The starting design is a nanobody directed at a Sauria protein containing the Sam37/metaxin N-terminal domain of the mitochondrial outer membrane transport complex.

Target: MAAPMELYCWAGGWGLPTVDPDCLTVLTYARFTGAPLKVHKITNPWRSPSGSLPALKTSDGVISDTQEIITHFRKQQFNADYDLSALQGADTLAFLSLVHRKLLPMLIHTFWVDAKNYVEHTRKWYAEAIPFPLNFFLPSRMQKRQLERLQTVCGENWQDDEEQLEKQLYRDGCECLTLLSQRLRLQSFSRPI

Starting nanobody: QVQLQESGGGLVQAGGSLRLSCAASGNISSDYYMGWYRQAPGKEREFVAGIISNGNIHYADSVKGRFTISRDNAKNTVYLQMNSLKPEDTAVYYCAVLMLGDDNIYGFYDYWGQGTQVTVSS

Backbone model:
């Protein structure tokens, strides 16, 4: 039996198992698929095997890109459960695309771009959790990276007007949550008598 | 690539003073931190004082009011003025530089000096 993979992620807070949406995505995906996993929740990125979070340590190396980590889990599930993995894989890929395109942009704006939320919640948490001197540099660098990421995901739909951008992001996020809710209700009603 | 040269350690009686220097050579990025750490025998290395590229200064509680960190930007040199020294200040003092790369928010380069012994006799 191979040693379990090891996931390094940001520690929890605010009632969540991890405060970072990328870490939460990877952790949730792994638990949904049943992948055997040792989880390290940390607040010092220097303790990550790649120096970044999330990071997945495997027997063959370390994977730090969130999509690549998910792809790695998907390959393991597909090889171990041929027929079920193919069906689960297609459904999971559709789910990830929906979350990435519709929900993640709203989350980035809420945590990192909304000035009140960033200062009072997101920056505060990271500044208190990260050891000195990294806590002085990393929150602002993370914010800059998240804004760049938001601009990239929005692409041609980017709105320079902050109010219009916020409306668009929340509308798309609410649509995503509605579709997810409908998916869960269909699963609940699909049991035969 | 950065090299650090510490100096100014030695033997001093309690209540005395020492001034440590750390000269950094090589390319230092615009975002950096320089700091002093110390390690007593059988203990973990601990933070003493540090200065960030924007001028912000931070001290460990155990040294506040007694130690002063300062910087000479022209020489890329950081100083630690240690006053009112106590026997518990006895340790090897290390200079460290932390630089953050521009292309990776998590990319770190940390550099450490060889250490300089500070011994405070009662």

Every structure and binding outcome here is computed, and none has been measured. Residues are numbered sequentially, without an antibody numbering scheme.

The nanobody's CDR1 and CDR2 loops, with framework Phe47, cover a hydrophobic patch formed by the target's Phe132, Pro133, Phe136 and Phe137. CDR3 reaches from there to the target's Trp46 and Trp10, while binder Asp31 and Asp102 form salt bridges with target Arg141. Each design below is compared with the parent sequence, the best found up to that point.

## L100R

Leu100 in CDR3 rests against the target's Phe137 and Arg141. According to the structural model, L100R leaves binding essentially unaffected. The arginine still touches Arg141 but sits near its positive charge and that of target Lys144. New contacts from binder Tyr106 and Phe108 may offset the repulsion.

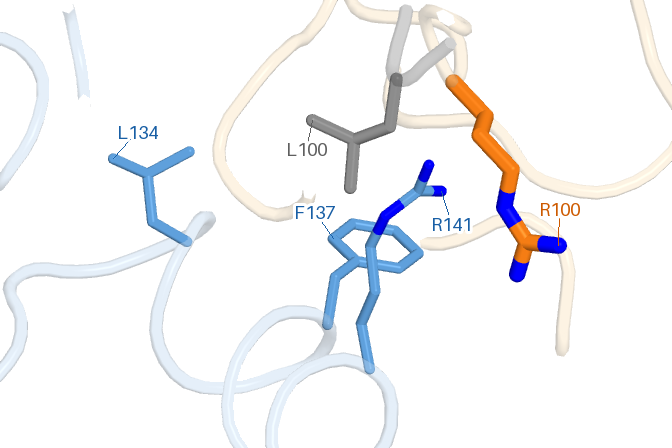
L100R beside target Leu134, Phe137 and Arg141, with the old side chain gray, the new one orange and target residues blue. These views use one predicted model apiece and draw its polar contacts as dashes; the text follows the consensus of the predictions, so the two can differ.

## L98F, L100Y and Y106Q

Binder Leu98 touches target Trp46, Leu100 touches Phe137 and Arg141, and Tyr106 lies against Trp10, Pro45, Gly51 and Ser52. With all three swapped, predicted binding is weaker than the parent's. No reliable docking arrangement emerges, and no single swap can be blamed.

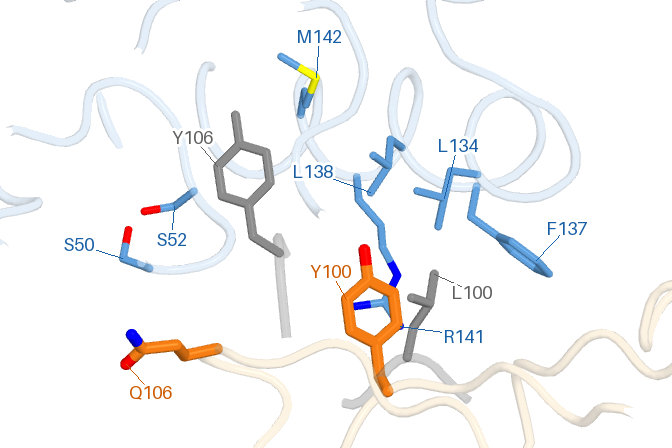
Y106Q and L100Y, laid onto the earlier design's pose, near target Ser52, Phe137, Leu138 and Arg141.

## I52Y

Ile52 in CDR2 contacts the target's Phe132, Phe136 and Phe137. Given I52Y, the model expects diminished binding. It cannot place the nanobody with confidence; one possibility is that tyrosine's hydroxyl suits this oily patch poorly.

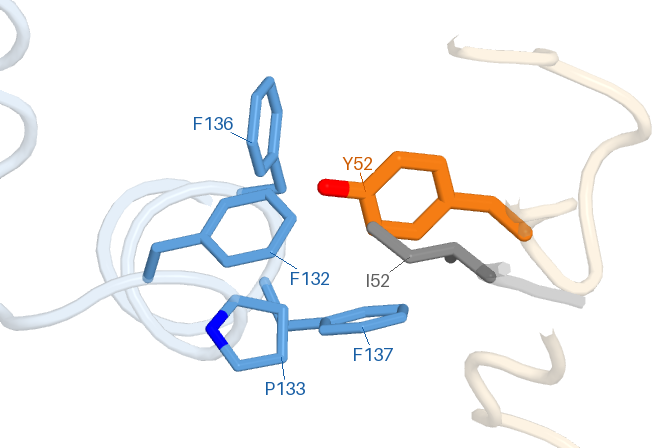
I52Y beside target Phe132, Pro133, Phe136 and Phe137.

## Y33W

Tyr33 in CDR1 leans on the target's Phe132, Pro133 and Phe137. According to the model, Y33W decreases binding. The complex is again uncertain, perhaps because the larger indole ring lacks room.

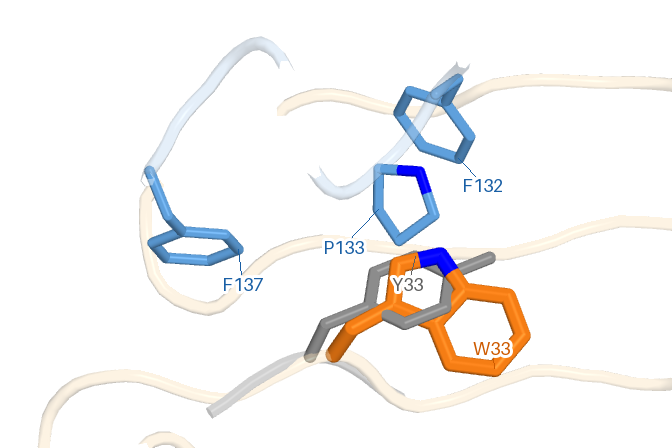
Y33W beside target Phe132, Pro133 and Phe137.

## I52F

Phenylalanine now replaces Ile52 among the target's Phe132, Phe136 and Phe137. This design's predicted binding is stronger, and it becomes the parent sequence. The ring keeps those partners and adds Pro133, while binder Tyr106 gains a backbone hydrogen bond with target Trp46. Since tyrosine differs only by a hydroxyl, the site appears to welcome a ring provided it is nonpolar.

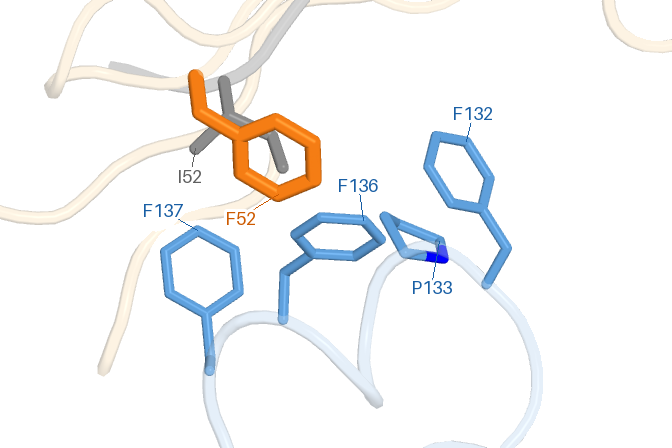
I52F beside target Phe132, Pro133, Phe136 and Phe137.

## D110W

Asp110 in CDR3 has no lasting contact with the target. Given D110W, the model expects improved binding, and the swap is carried forward. The indole reaches target Trp46 and Pro133, probably helping by covering more nonpolar surface. Binder Tyr106 exchanges its Trp46 hydrogen bond for one to the backbone of target Leu53 and loses contact with Met142.

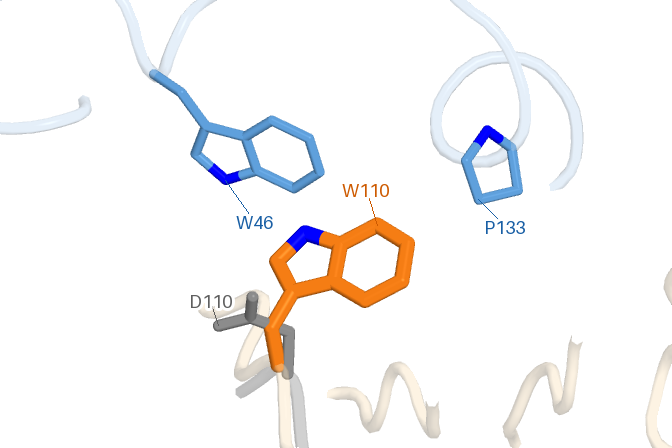
D110W beside target Trp46 and Pro133.

## N104V

Asn104 in CDR3 makes a backbone hydrogen bond with target Arg141. In the model, N104V decreases binding. That bond survives, but the one from binder Tyr106 to target Leu53 disappears. Asparagine may support a loop shape that branched valine adopts less readily.

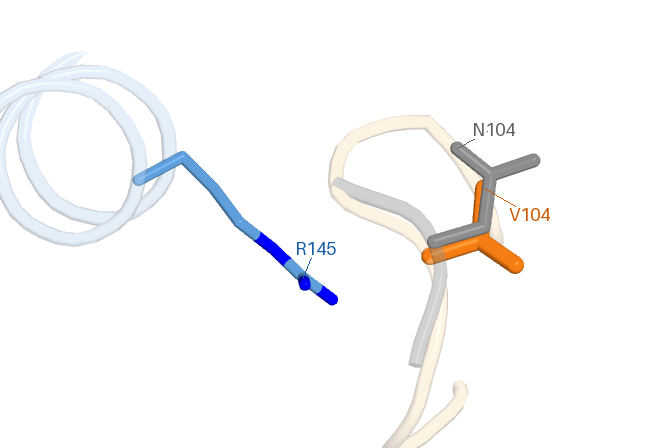
N104V near target Arg145.

## Y106N

Binder Tyr106 hydrogen-bonds to the target's Trp10 and Leu53 backbone and nestles against Trp10, Pro45, Gly51, Ser52 and Leu138. Predicted binding of Y106N is far weaker than the parent's. Asparagine touches only Ser52, and binder residues 104 and 105 lose their backbone bonds to Arg141. The large ring therefore seems to anchor this stretch of CDR3.

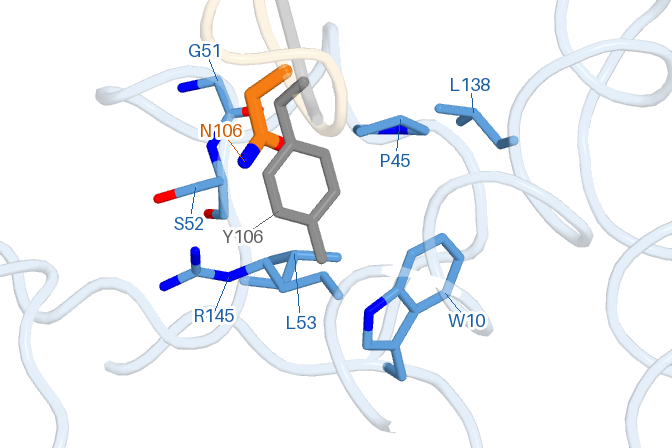
Y106N amid target Trp10, Pro45, Gly51, Ser52, Leu53 and Leu138.

## H58M

His58 in CDR2 lies against target Phe132. Given H58M, the model expects much the same binding, so the parent stays. Methionine makes the same contact, suggesting that a ring is unnecessary here.

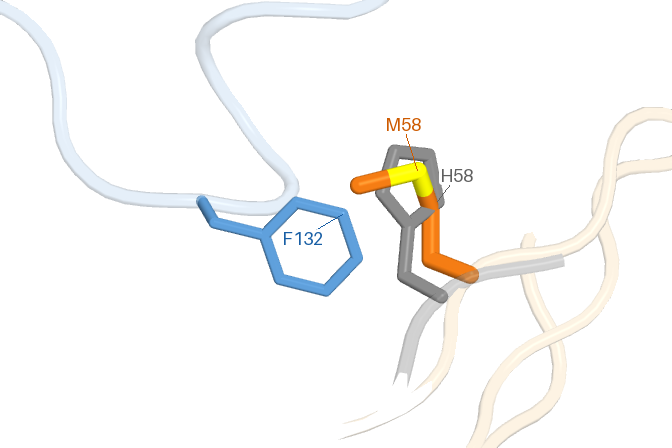
H58M beside target Phe132.

## L100S

Serine takes the place of Leu100 against the target's Phe137 and Arg141. According to the model, L100S leaves binding about level. Serine hydrogen-bonds to Arg141 and binder Phe108 also meets that residue, but the bonds from Gly101 to Arg141 and Tyr106 to Leu53 are lost. Gains and losses seem to cancel.

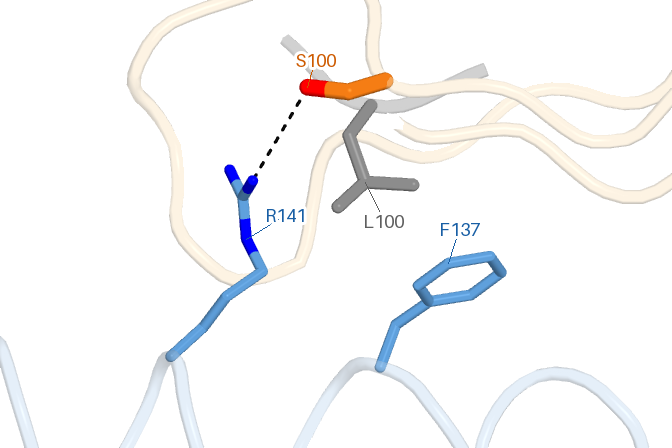
L100S beside target Phe137 and Arg141.

## N104Y

Tyrosine replaces Asn104, whose backbone bonds to target Arg141. This design is predicted to bind more weakly than the parent. The bond persists, but binder Ile105 loses its own Arg141 bond and its Met142 contact, and Tyr106 no longer lies against Trp10. As with valine, the cost falls on neighbors, which points to an effect on loop shape.

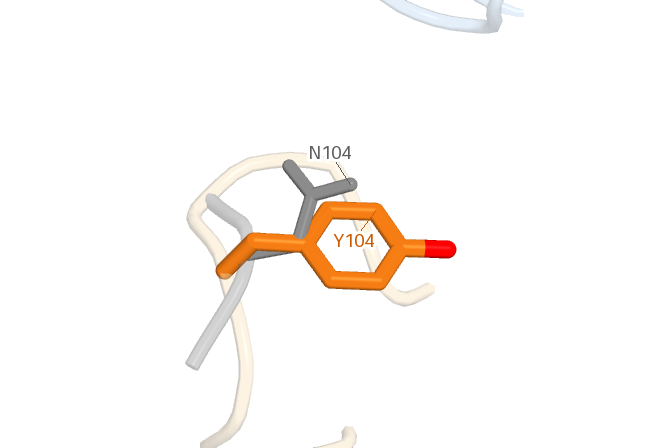
N104Y, with no target residue close enough to be drawn.

## N54T

Asn54 in CDR2 touches target Phe136. Given N54T, expected binding is essentially unaltered. Threonine keeps the contact, so either small polar side chain appears adequate.

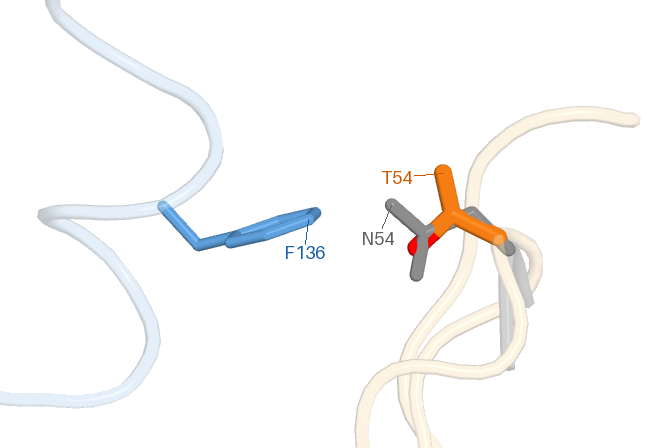
N54T beside target Phe136.

## Y32I

Tyr32 in CDR1 only grazes target Phe137. According to the model, Y32I decreases binding. Isoleucine is just as peripheral, and binder Phe108 even gains contact with Arg141, so the contacts do not explain the loss.

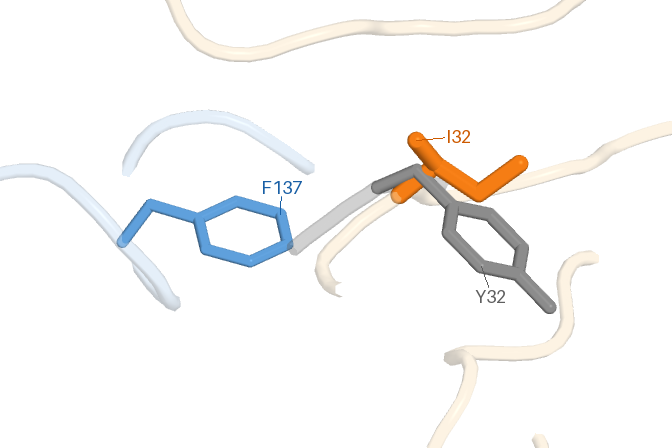
Y32I near target Phe137.

## D31E, Y33L and G101D

In the current parent, Asp31 merely brushes target Phe137, Tyr33 contacts Phe132, Pro133 and Phe137, and Gly101 bonds to Arg141 through its backbone. Predicted binding with the three swaps is stronger, and all are carried forward.

The longer Glu31 lies against Phe137 and forms a salt bridge with Arg141. Leu33 retains Pro133 and Phe137, and Asp101 keeps the backbone bond. Binder Tyr106 regains Met142 but loses its Leu53 bond, while Ile105 stops packing against Arg141 and Phe108 against Phe137. Charge pairing is a plausible benefit, though no swap is tested alone.

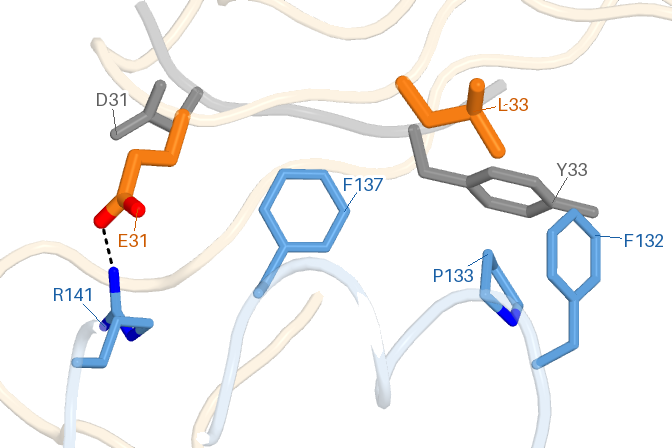
Y33L and D31E beside target Phe132, Pro133, Phe137 and Arg141.

## S53W, I57T and L100G

Binder Ser53 skims target Phe137, Ile57 has no persistent partner, and Leu100 contacts Phe137 and Arg141. Given these swaps, the model expects little change in binding, and the parent is retained. Trp53 reaches Phe137, Thr57 stays out of contact, and Gly100 scarcely meets Arg141. Binder Leu98 picks up Trp46 and Phe137, while Phe52 and Trp110 lose Pro133, so the packing seems mainly redistributed.

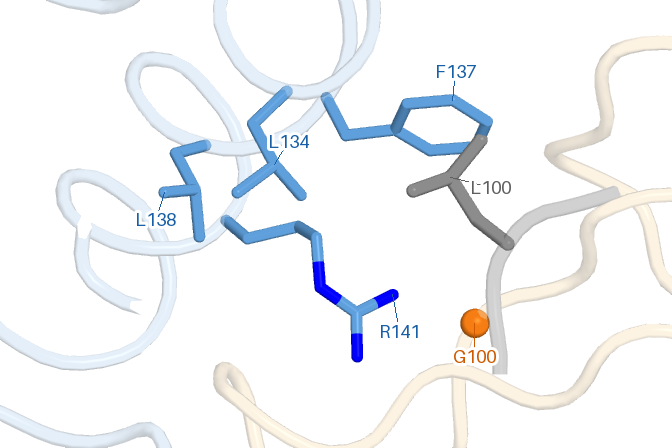
L100G near target Leu134, Phe137, Leu138 and Arg141.

## S53T, D103F and Y106I

Binder Ser53 is marginal to target Phe137, Asp103 has no regular contact, and Tyr106 lies against Trp10, Pro45, Ser52, Leu138 and Met142. According to the model, this combination sharply decreases binding. Neither Thr53 nor Phe103 engages the target, and Ile106 touches only Gly51. Loss of the tyrosine is the likeliest cause, by analogy with Y106N, though it is not isolated here.

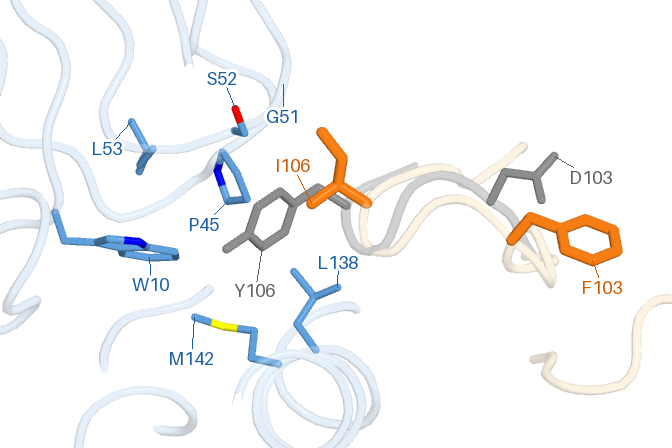
Y106I and D103F with target Trp10, Pro45, Gly51, Ser52, Leu138 and Met142.

## S53W

Ser53, in slight contact with target Phe137, is now swapped alone. Predicted binding of S53W is weaker than the parent's. Tryptophan reaches Phe137, but binder Glu31 loses that residue, Phe52 loses Pro133 and Tyr106 loses Met142, despite small gains along CDR3. The bulky ring may displace better contacts, a cost that I57T or L100G apparently offsets in the earlier combination.

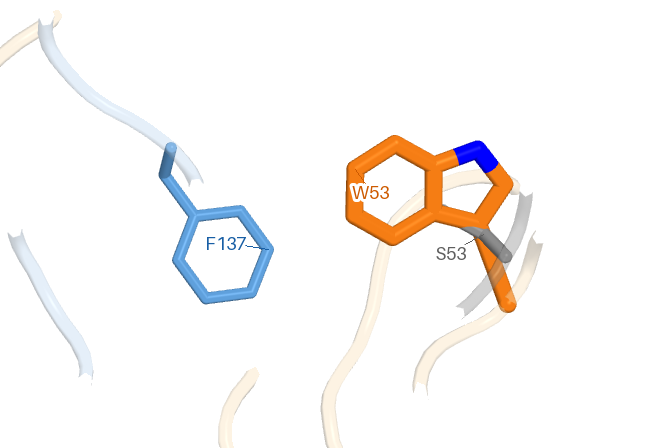
S53W beside target Phe137.

## What the target asks of a binder

The best design carries D31E, Y33L, I52F, G101D and D110W. Its interface is modelled with confidence, and its predicted binding is far stronger than the starting design's.

Final nanobody: QVQLQESGGGLVQAGGSLRLSCAASGNISSEYLMGWYRQAPGKEREFVAGIFSNGNIHYADSVKGRFTISRDNAKNTVYLQMNSLKPEDTAVYYCAVLMLDDDNIYGFYWYWGQGTQVTVSS

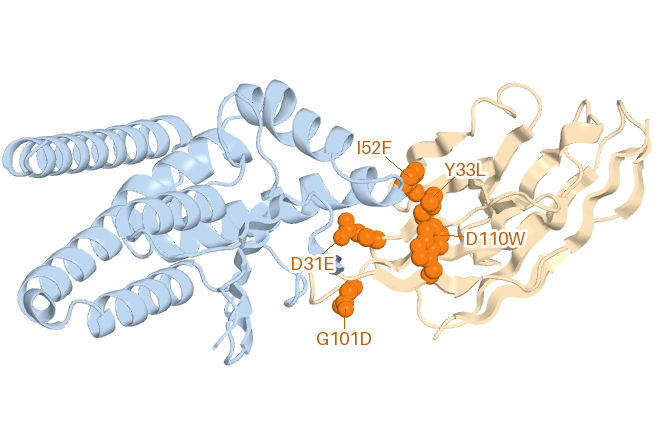
The whole final complex, with the target pale blue, the binder pale orange and side chains that differ from the start as orange spheres.

The predictions favor nonpolar cover for the target's Phe132, Pro133, Phe136 and Phe137, with phenylalanine at binder position 52 and leucine accommodated at 33. They favor tryptophan at 110, near target Pro133, and tyrosine at 106, spanning the site from Trp10 to Leu138. Around target Arg141, the preferred design offers glutamate at 31 and backbone hydrogen bonds from 101, 104 and 105. Binder positions 54, 58 and 100 tolerate the single swaps tried.

The predictions disfavor shrinking binder Tyr106, replacing Asn104 with valine or tyrosine, and exchanging Tyr32 for isoleucine. They also argue against a hydroxyl on the ring at 52, and against tryptophan at 33 or, on its own, at 53.